Swaps in a nanobody against a bacterial methyltransferase

The target is a bacterial class I SAM-dependent methyltransferase, or possibly one domain of it: MHSSFAKTSGSALDIGCGCNGRFIDLLAANGFQPEGLDVSSEMIRLAKLRHPQYPFYHADICQFTLPKTYDFITAWDSIWHIPLTQQRQVITKIIAGLNPGGIFIFSFGGTALEGEHSNNVMGPEVYYSTLGTQGFLSLLLQLGCQIKHLEYDQHPELHTYLIVEKT

The starting nanobody, numbered sequentially along the chain: QVQLVESGGGLVQAGGSLRLSCAASRSISDFVRMGWYRQAPGKQRELVADIFYSGSTNKADSVKGRFTIARDNAKNTAYLQMNSLKPEDTAVYYCNAFNWVRIHNSLWGQGTQVTVSS

The predicted pose of the binder on its target:
Amino acid sequence: MHSSFAKTSGSALDIGCGCNGRFIDLLAANGFQPEGLDVSSEMIRLAKLRHPQYPFYHADICQFTLPKTYDFITAWDSIWHIPLTQQRQVITKIIAGLNPGGIFIFSFGGTALEGEHSNNVMGPEVYYSTLGTQGFLSLLLQLGCQIKHLEYDQHPELHTYLIVEKT
Amino acid sequence: QVQLVESGGGLVQAGGSLRLSCAASRSISDFVRMGWYRQAPGKQRELVADIFYSGSTNKADSVKGRFTIARDNAKNTAYLQMNSLKPEDTAVYYCNAFNWVRIHNSLWGQGTQVTVSS
Repeated sequence: MHSSFAKTSGSALDIGCGCNGRFIDLLAANGFQPEGLDVSSEMIRLAKLRHPQYPFYHADICQFTLPKTYDFITAWDSIWHIPLTQQRQVITKIIAGLNPGGIFIFSFGGTALEGEHSNNVMGPEVYYSTLGTQGFLSLLLQLGCQIKHLEYDQHPELHTYLIVEKT
Repeated sequence: QVQLVESGGGLVQAGGSLRLSCAASRSISDFVRMGWYRQAPGKQRELVADIFYSGSTNKADSVKGRFTIARDNAKNTAYLQMNSLKPEDTAVYYCNAFNWVRIHNSLWGQGTQVTVSS
């Protein structure tokens, strides 16, 4: 598609975008103006090769200042790797980065209580943290969001996702 | 299977108005983006206008000042108000919508004919 039609709306940010560009491709095909963020320099290098026309940020979301506001933000299997102590400030930052009426979708560990753990079976240790389902819901409601969808999408595993609107 | 259903097309004289509507055939999760595309005979399909859940919009230059896109988020429905219609607006108009629910993220309508006579 030729880019002579300049869009001013529909910016989207994929947090933890990785190298394969799966969500970047999906967003672009559906009329969004996608951008990506990843903490891994190698993932960003590969993402830029695949999608030279879109902005990519090599940054840690915990320390990153969002460059603008967005109509759509995604964090799929990404922010559950940040330190537990950073979860609330990162969620707050993301919601502040939405335009009014904007949508945030993210996955998390759907535990009853907040917590953290590491998985080191057969490979490098991988750290996870979560506020738990009630913790994320409480925070998002406190931030003025409306809950649009909550699903344990990989039962019997605790992988869970939320869709929220900034009101 | 859920489909988008367009309505409001038809035949109208130049200078007239039509209002297109687009809704899902069954109740489903809210659409993050809804938009209209059009395809005239012998031409490529082109984006006419789209609207995001926030209410922000984009419009093609050829329809600015004449068409307005809106949505009713409570009804998960989008509308295209087409004023000052011209013969070159004659096309099949297709609704497209996107949501972030796991199975099918993008839906298309069957299309509705808009014909503008001189």

All structures and effects on binding here come from computation, and none has been tested by experiment.

If you make F52K and V101I in this binder, predicted binding to the target drops sharply. The binder's Phe52, in CDR2, lies against the target's loop residues Ser9, Gly10, Phe32 and Asp71, while its Val101, in CDR3, only grazes the target's Tyr161. The mutant has no reliably modeled placement. Replacing a flat ring with a flexible, charged lysine seems the larger disturbance, but the swaps are not tested separately.

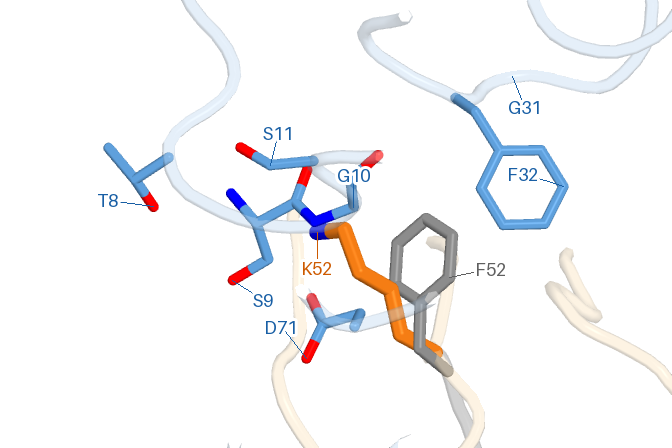
F52K laid onto the earlier design's pose near target Ser9, Gly10, Phe32 and Asp71, with the old side chain gray, the new one orange and target residues blue. Each close-up shows one of several predicted models, with close polar atoms joined by dashes; the text follows the consensus of the predictions, so the two can differ.

D50G with F98L is a large predicted loss for binding. The binder's Asp50, in CDR2, forms a salt bridge with target Lys7, and its Phe98, in CDR3, rests among target Leu26, Asn30, Phe32 and Phe72. Glycine cannot form that bridge, and leucine offers less surface than the ring. Either could explain why the mutant finds no dependable position.

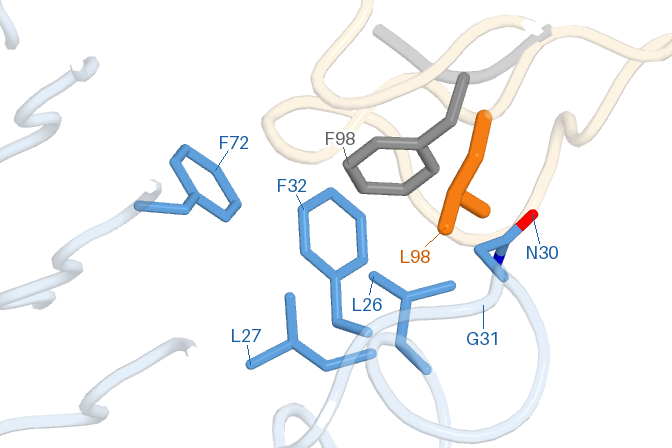
F98L laid onto the earlier design's pose, with target Leu26, Asn30, Phe32 and Phe72.

Predicted binding by the Y53V mutant trails far behind that of the working design, which is still the starting sequence. Tyr53 in CDR2 covers the target's strand residues Ile103 and Glu165 and hydrogen-bonds to its Lys148. Valine reaches only target Gly101. The neighbors suffer too: binder Ser54 loses its hold on that glycine, including a backbone hydrogen bond, and binder Ser56 loses its bond to target Asp71. The tyrosine seems both to make contacts and to help seat its loop.

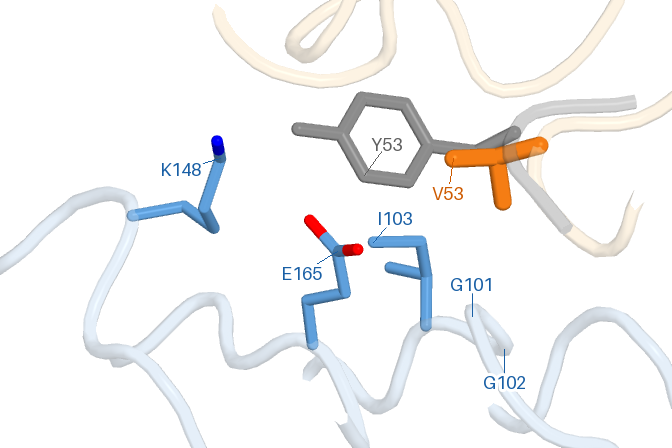
Y53V with target Gly101, Ile103, Lys148 and Glu165.

F52L with Y53N appears severely detrimental to modeled binding. Both adjacent CDR2 rings are removed, one from the target's loops around Phe32 and the other from its strands at Ile103 and Glu165. The smaller leucine and asparagine probably cannot cover the same ground, though no trustworthy complex emerges to show this or to divide the blame.

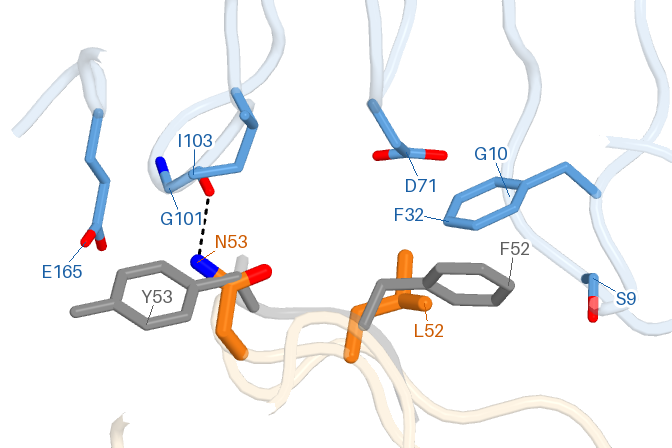
F52L and Y53N with target Ser9, Phe32, Asp71, Ile103 and Glu165.

Make W100L, and binding is expected to go down. The binder's Trp100, in CDR3, spans target Phe23 and Leu26 on a helix and Phe72, Thr74 and Ile105 on the strands. Leucine keeps these contacts except for Ile105, and binder Phe98 gives up target Phe72 while picking up Leu27. This largely hydrophobic patch accepts leucine, but the broad indole seems to fill it better.

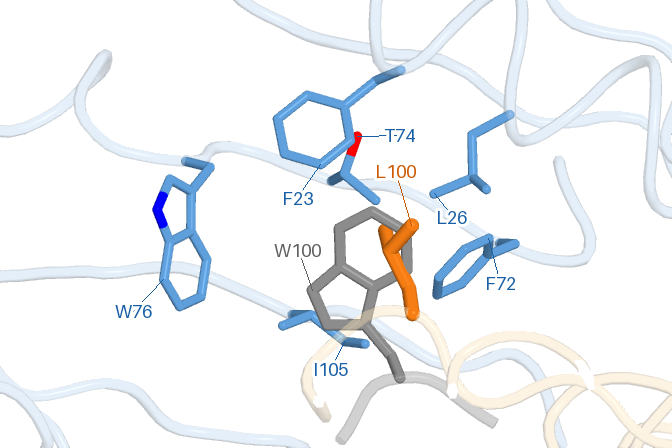
W100L with target Phe23, Leu26, Phe72, Thr74 and Ile105.

S54K with S56D is a heavy loss for computed binding. Both CDR2 serines hydrogen-bond to target Asp71, and Ser54 also sits against target Gly101, bonded backbone to backbone. The mutant cannot be placed with any certainty. Lysine may be too long for this close approach, and the new aspartate would face a like charge on the target, but neither effect is isolated.

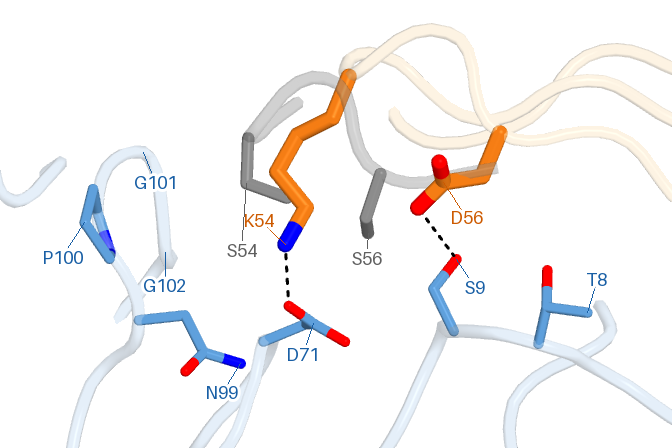
S54K and S56D with target Asp71, Pro100 and Gly101.

Modeled binding by the mutant carrying Y53V and R102H falls well short of the working design's. Binder Val53 now touches target Gly101 and Ile103, but the tyrosine's links to Lys148 and Glu165 are gone. Binder Ser54 and Ser56 again lose their hydrogen bonds to target Gly101 and Asp71, respectively. In CDR3, Arg102 only brushes target Tyr161, and histidine just skims that residue and Glu151. Y53V alone fares similarly, so it is probably enough to explain the result.

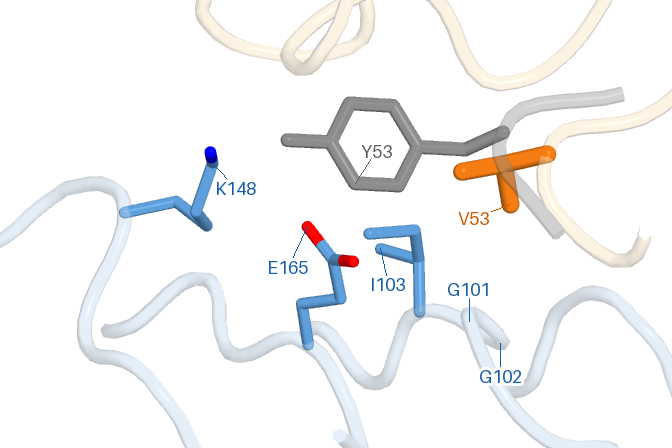
Y53V with target Gly101, Ile103, Lys148 and Glu165.

F52Y with F98V appears, in the model, to be very harmful to binding. Tyrosine adds a hydroxyl where the binder's Phe52 meets target Ser9, Gly10, Phe32 and Asp71. Valine removes the CDR3 ring that reaches from target Leu26 to Phe72. No credible arrangement is found, and with both swaps present it remains open whether the hydroxyl alone would be tolerated.

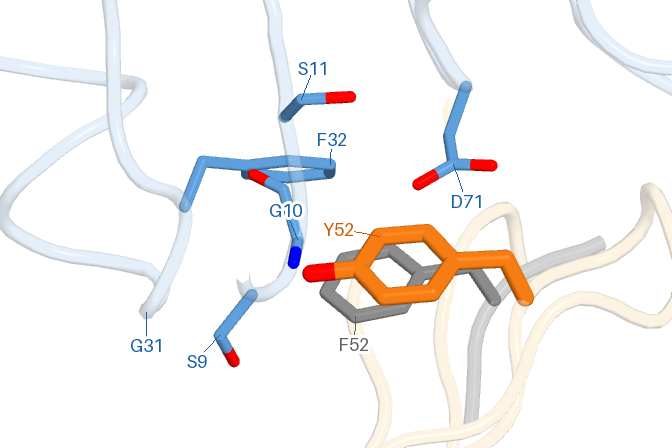
F52Y with target Ser9, Gly10, Phe32 and Asp71.

If you make Y53S, predicted binding goes down. The binder's new serine hydrogen-bonds to the backbone of target Gly101 but cannot replace the tyrosine's contacts with Ile103, Lys148 and Glu165. The setback is milder than with valine, perhaps because the neighboring binder serines keep their bonds. Both swaps suggest that this position needs the reach of a large side chain.

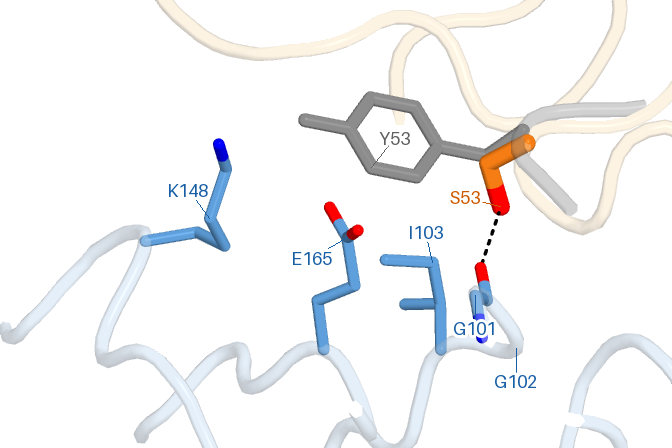
Y53S with target Gly101, Ile103, Lys148 and Glu165.

V32R is a major predicted loss for binding. The binder's Val32, in CDR1, nestles among target Phe32, Phe72 and Ile103. Arginine is much longer and brings a charge to these nonpolar surroundings, which plausibly explains why the mutant has no well-defined place on the target.

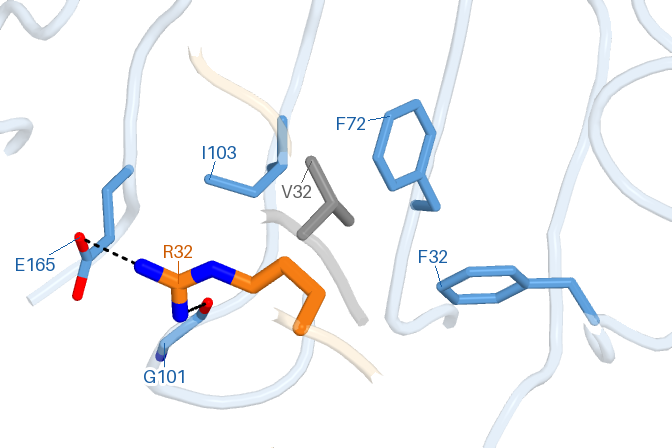
V32R with target Phe32, Phe72 and Ile103.

Predicted binding by the mutant carrying D30P and K59R surpasses that of the working design. In CDR1, Asp30 forms a salt bridge with target Lys148, whereas proline simply rests against that lysine. Binder Ser29 gains contact with target His149, and binder Trp100 with target Trp76. Position 59 in CDR2 has only glancing contact with target Phe5, as either lysine or arginine. Proline may settle CDR1 into a better fit, but the credit belongs to the pair. Both swaps are carried forward into the working design.

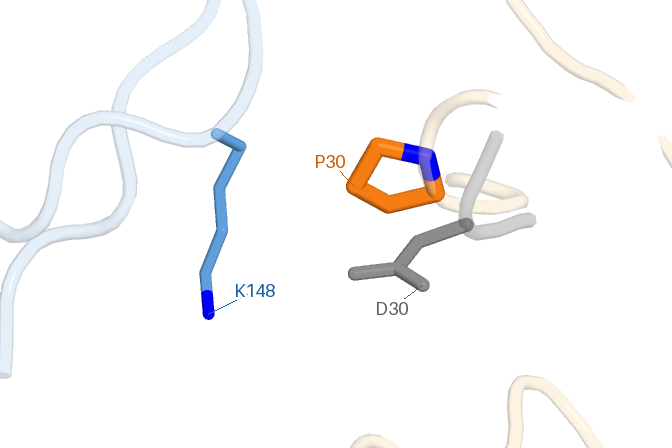
D30P with target Lys148.

S54M appears strongly detrimental to computed binding. The binder's Ser54 fits tightly against target Gly101 and offers its hydroxyl to target Asp71. Methionine lacks the hydroxyl and needs much more room, and the mutant yields no reliable complex. Together with the earlier mutant containing S54K, this suggests that the site suits a small hydrogen-bonding residue.

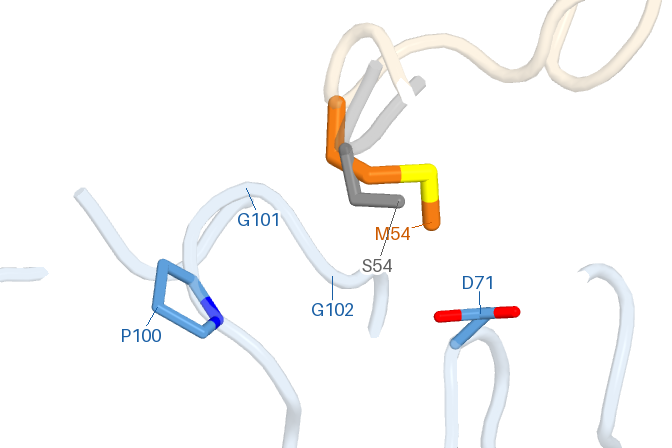
S54M with target Asp71, Pro100 and Gly101.

With R33Y and N105T in this binder, expected binding falls steeply. Arg33 in CDR1 lies along target Asn30, Gly31 and Phe32 and hydrogen-bonds to the backbone of that asparagine, although it also sits near the like-charged target Lys7. Asn105 in CDR3 touches target Leu26. Tyrosine would remove the repulsion but is unlikely to reproduce arginine's fit. The mutant's placement is too uncertain to show which swap matters.

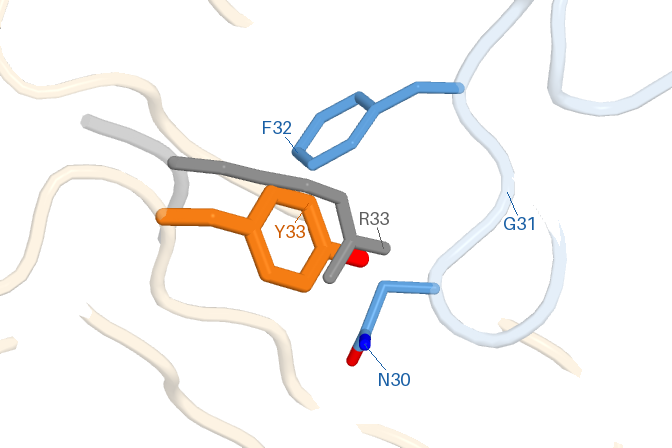
R33Y with target Asn30, Gly31 and Phe32.

R33V with N105R is a large loss for predicted binding. Valine is short and has no side-chain donor for the backbone of target Asn30, while the new arginine puts bulk and charge beside target Leu26. Again no convincing complex forms. Losing the binder's Arg33 is a plausible common cause, but both mutants that remove it also change its Asn105.

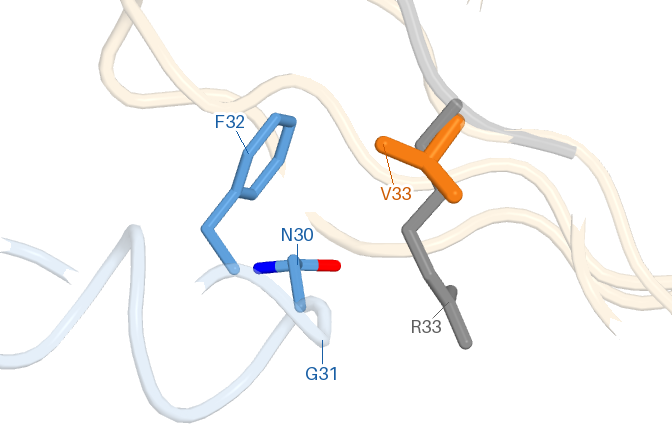
R33V laid onto the earlier design's pose, with target Asn30, Gly31 and Phe32.

Computed binding by the P30V mutant exceeds that of the working design. The binder's Pro30 touches only target Lys148. Valine keeps that contact and adds Ile103 and Ile163 on the target's strands. A branched nonpolar side chain suits those isoleucines, and the added hydrophobic contact probably accounts for the gain. Val30 joins Arg59 in the working design.

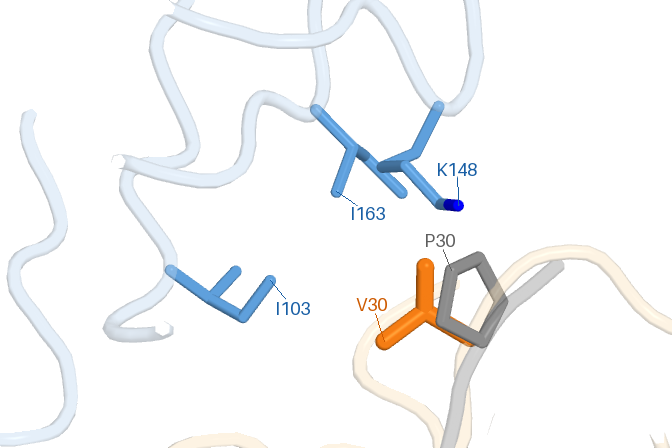
P30V with target Ile103, Lys148 and Ile163.

R102H appears inconsequential for predicted binding. At this CDR3 position, neither arginine nor histidine keeps a lasting contact with the target, so there seems little to gain or lose. This supports Y53V as the cause of the earlier drop when the swaps were combined. The working design keeps Arg102.

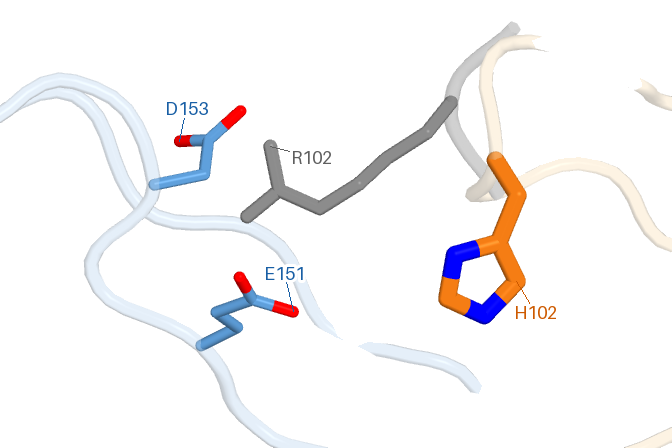
R102H with target Glu151 and Asp153.

If you make R102L, modeled binding stays about where it is. Leucine, like the binder's arginine, finds no consistent partner on the target. Removing the charge makes little difference, as expected for a position outside the main contact area, and the swap is not kept.

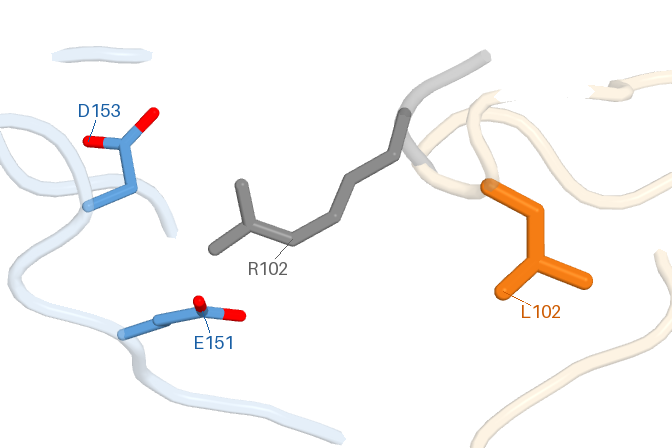
R102L with target Glu151 and Asp153.

V32W is a severe predicted loss for binding. Tryptophan keeps the binder valine's contacts with target Phe72 and Ile103 and extends to Lys148 and Ile163, but leaves target Phe32. Binder Val30 loses target Ile163, binder Phe52 loses target Asp71, and binder Ser54 loses its backbone bond to target Gly101. The large ring seems to gain its reach by displacing its neighbors. Since arginine also fares badly here, size probably matters as well as polarity.

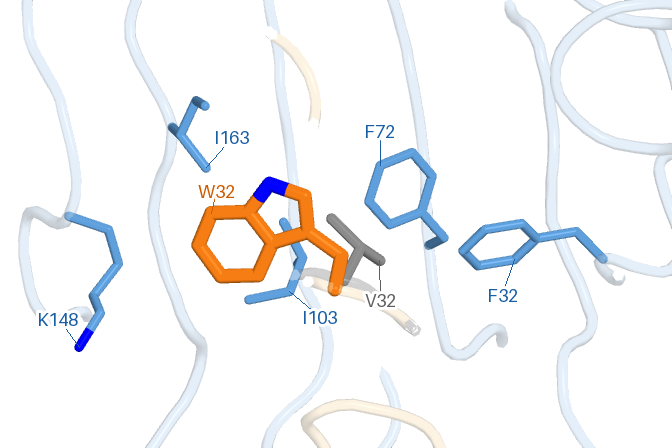
V32W with target Phe32, Phe72, Ile103, Lys148 and Ile163.

The best design overall carries D30V and K59R relative to the start, with better predicted binding and a confidently modeled interface: QVQLVESGGGLVQAGGSLRLSCAASRSISVFVRMGWYRQAPGKQRELVADIFYSGSTNRADSVKGRFTIARDNAKNTAYLQMNSLKPEDTAVYYCNAFNWVRIHNSLWGQGTQVTVSS

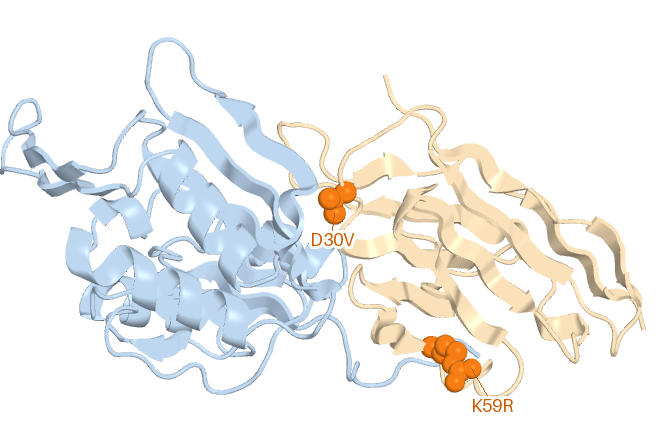
The whole final complex, with the target pale blue, the binder pale orange and the side chains that differ from the start as orange spheres.

For this target, the predictions favor well-sized nonpolar side chains over its hydrophobic surface. At binder position 30, valine beside target Ile103 and Ile163 is preferred to proline, and the original salt bridge appears dispensable. Position 32 favors compact valine among target Phe32, Phe72 and Ile103. The broad patch from target Phe23 and Leu26 to Ile105 favors tryptophan at binder position 100. In CDR2, the predictions favor tyrosine at 53, reaching target Ile103, Lys148 and Glu165, and a small hydrogen-bonding serine at 54, next to target Asp71 and Gly101.

The binder's Phe52 and Phe98 rings, its Asp50 salt bridge, and the hydrogen bonds of Arg33 and Ser56 also look worth keeping, though these residues are changed only in paired swaps. Binder Thr57 and Asn58 bond to the target's loop around Ser9, and binder Ser106 to target Asn30, but none is varied. Binder position 102 tolerates histidine or leucine with no evident benefit. The predictions weigh against bulk at binder positions 32 and 54, and against smaller side chains at 53 and 100.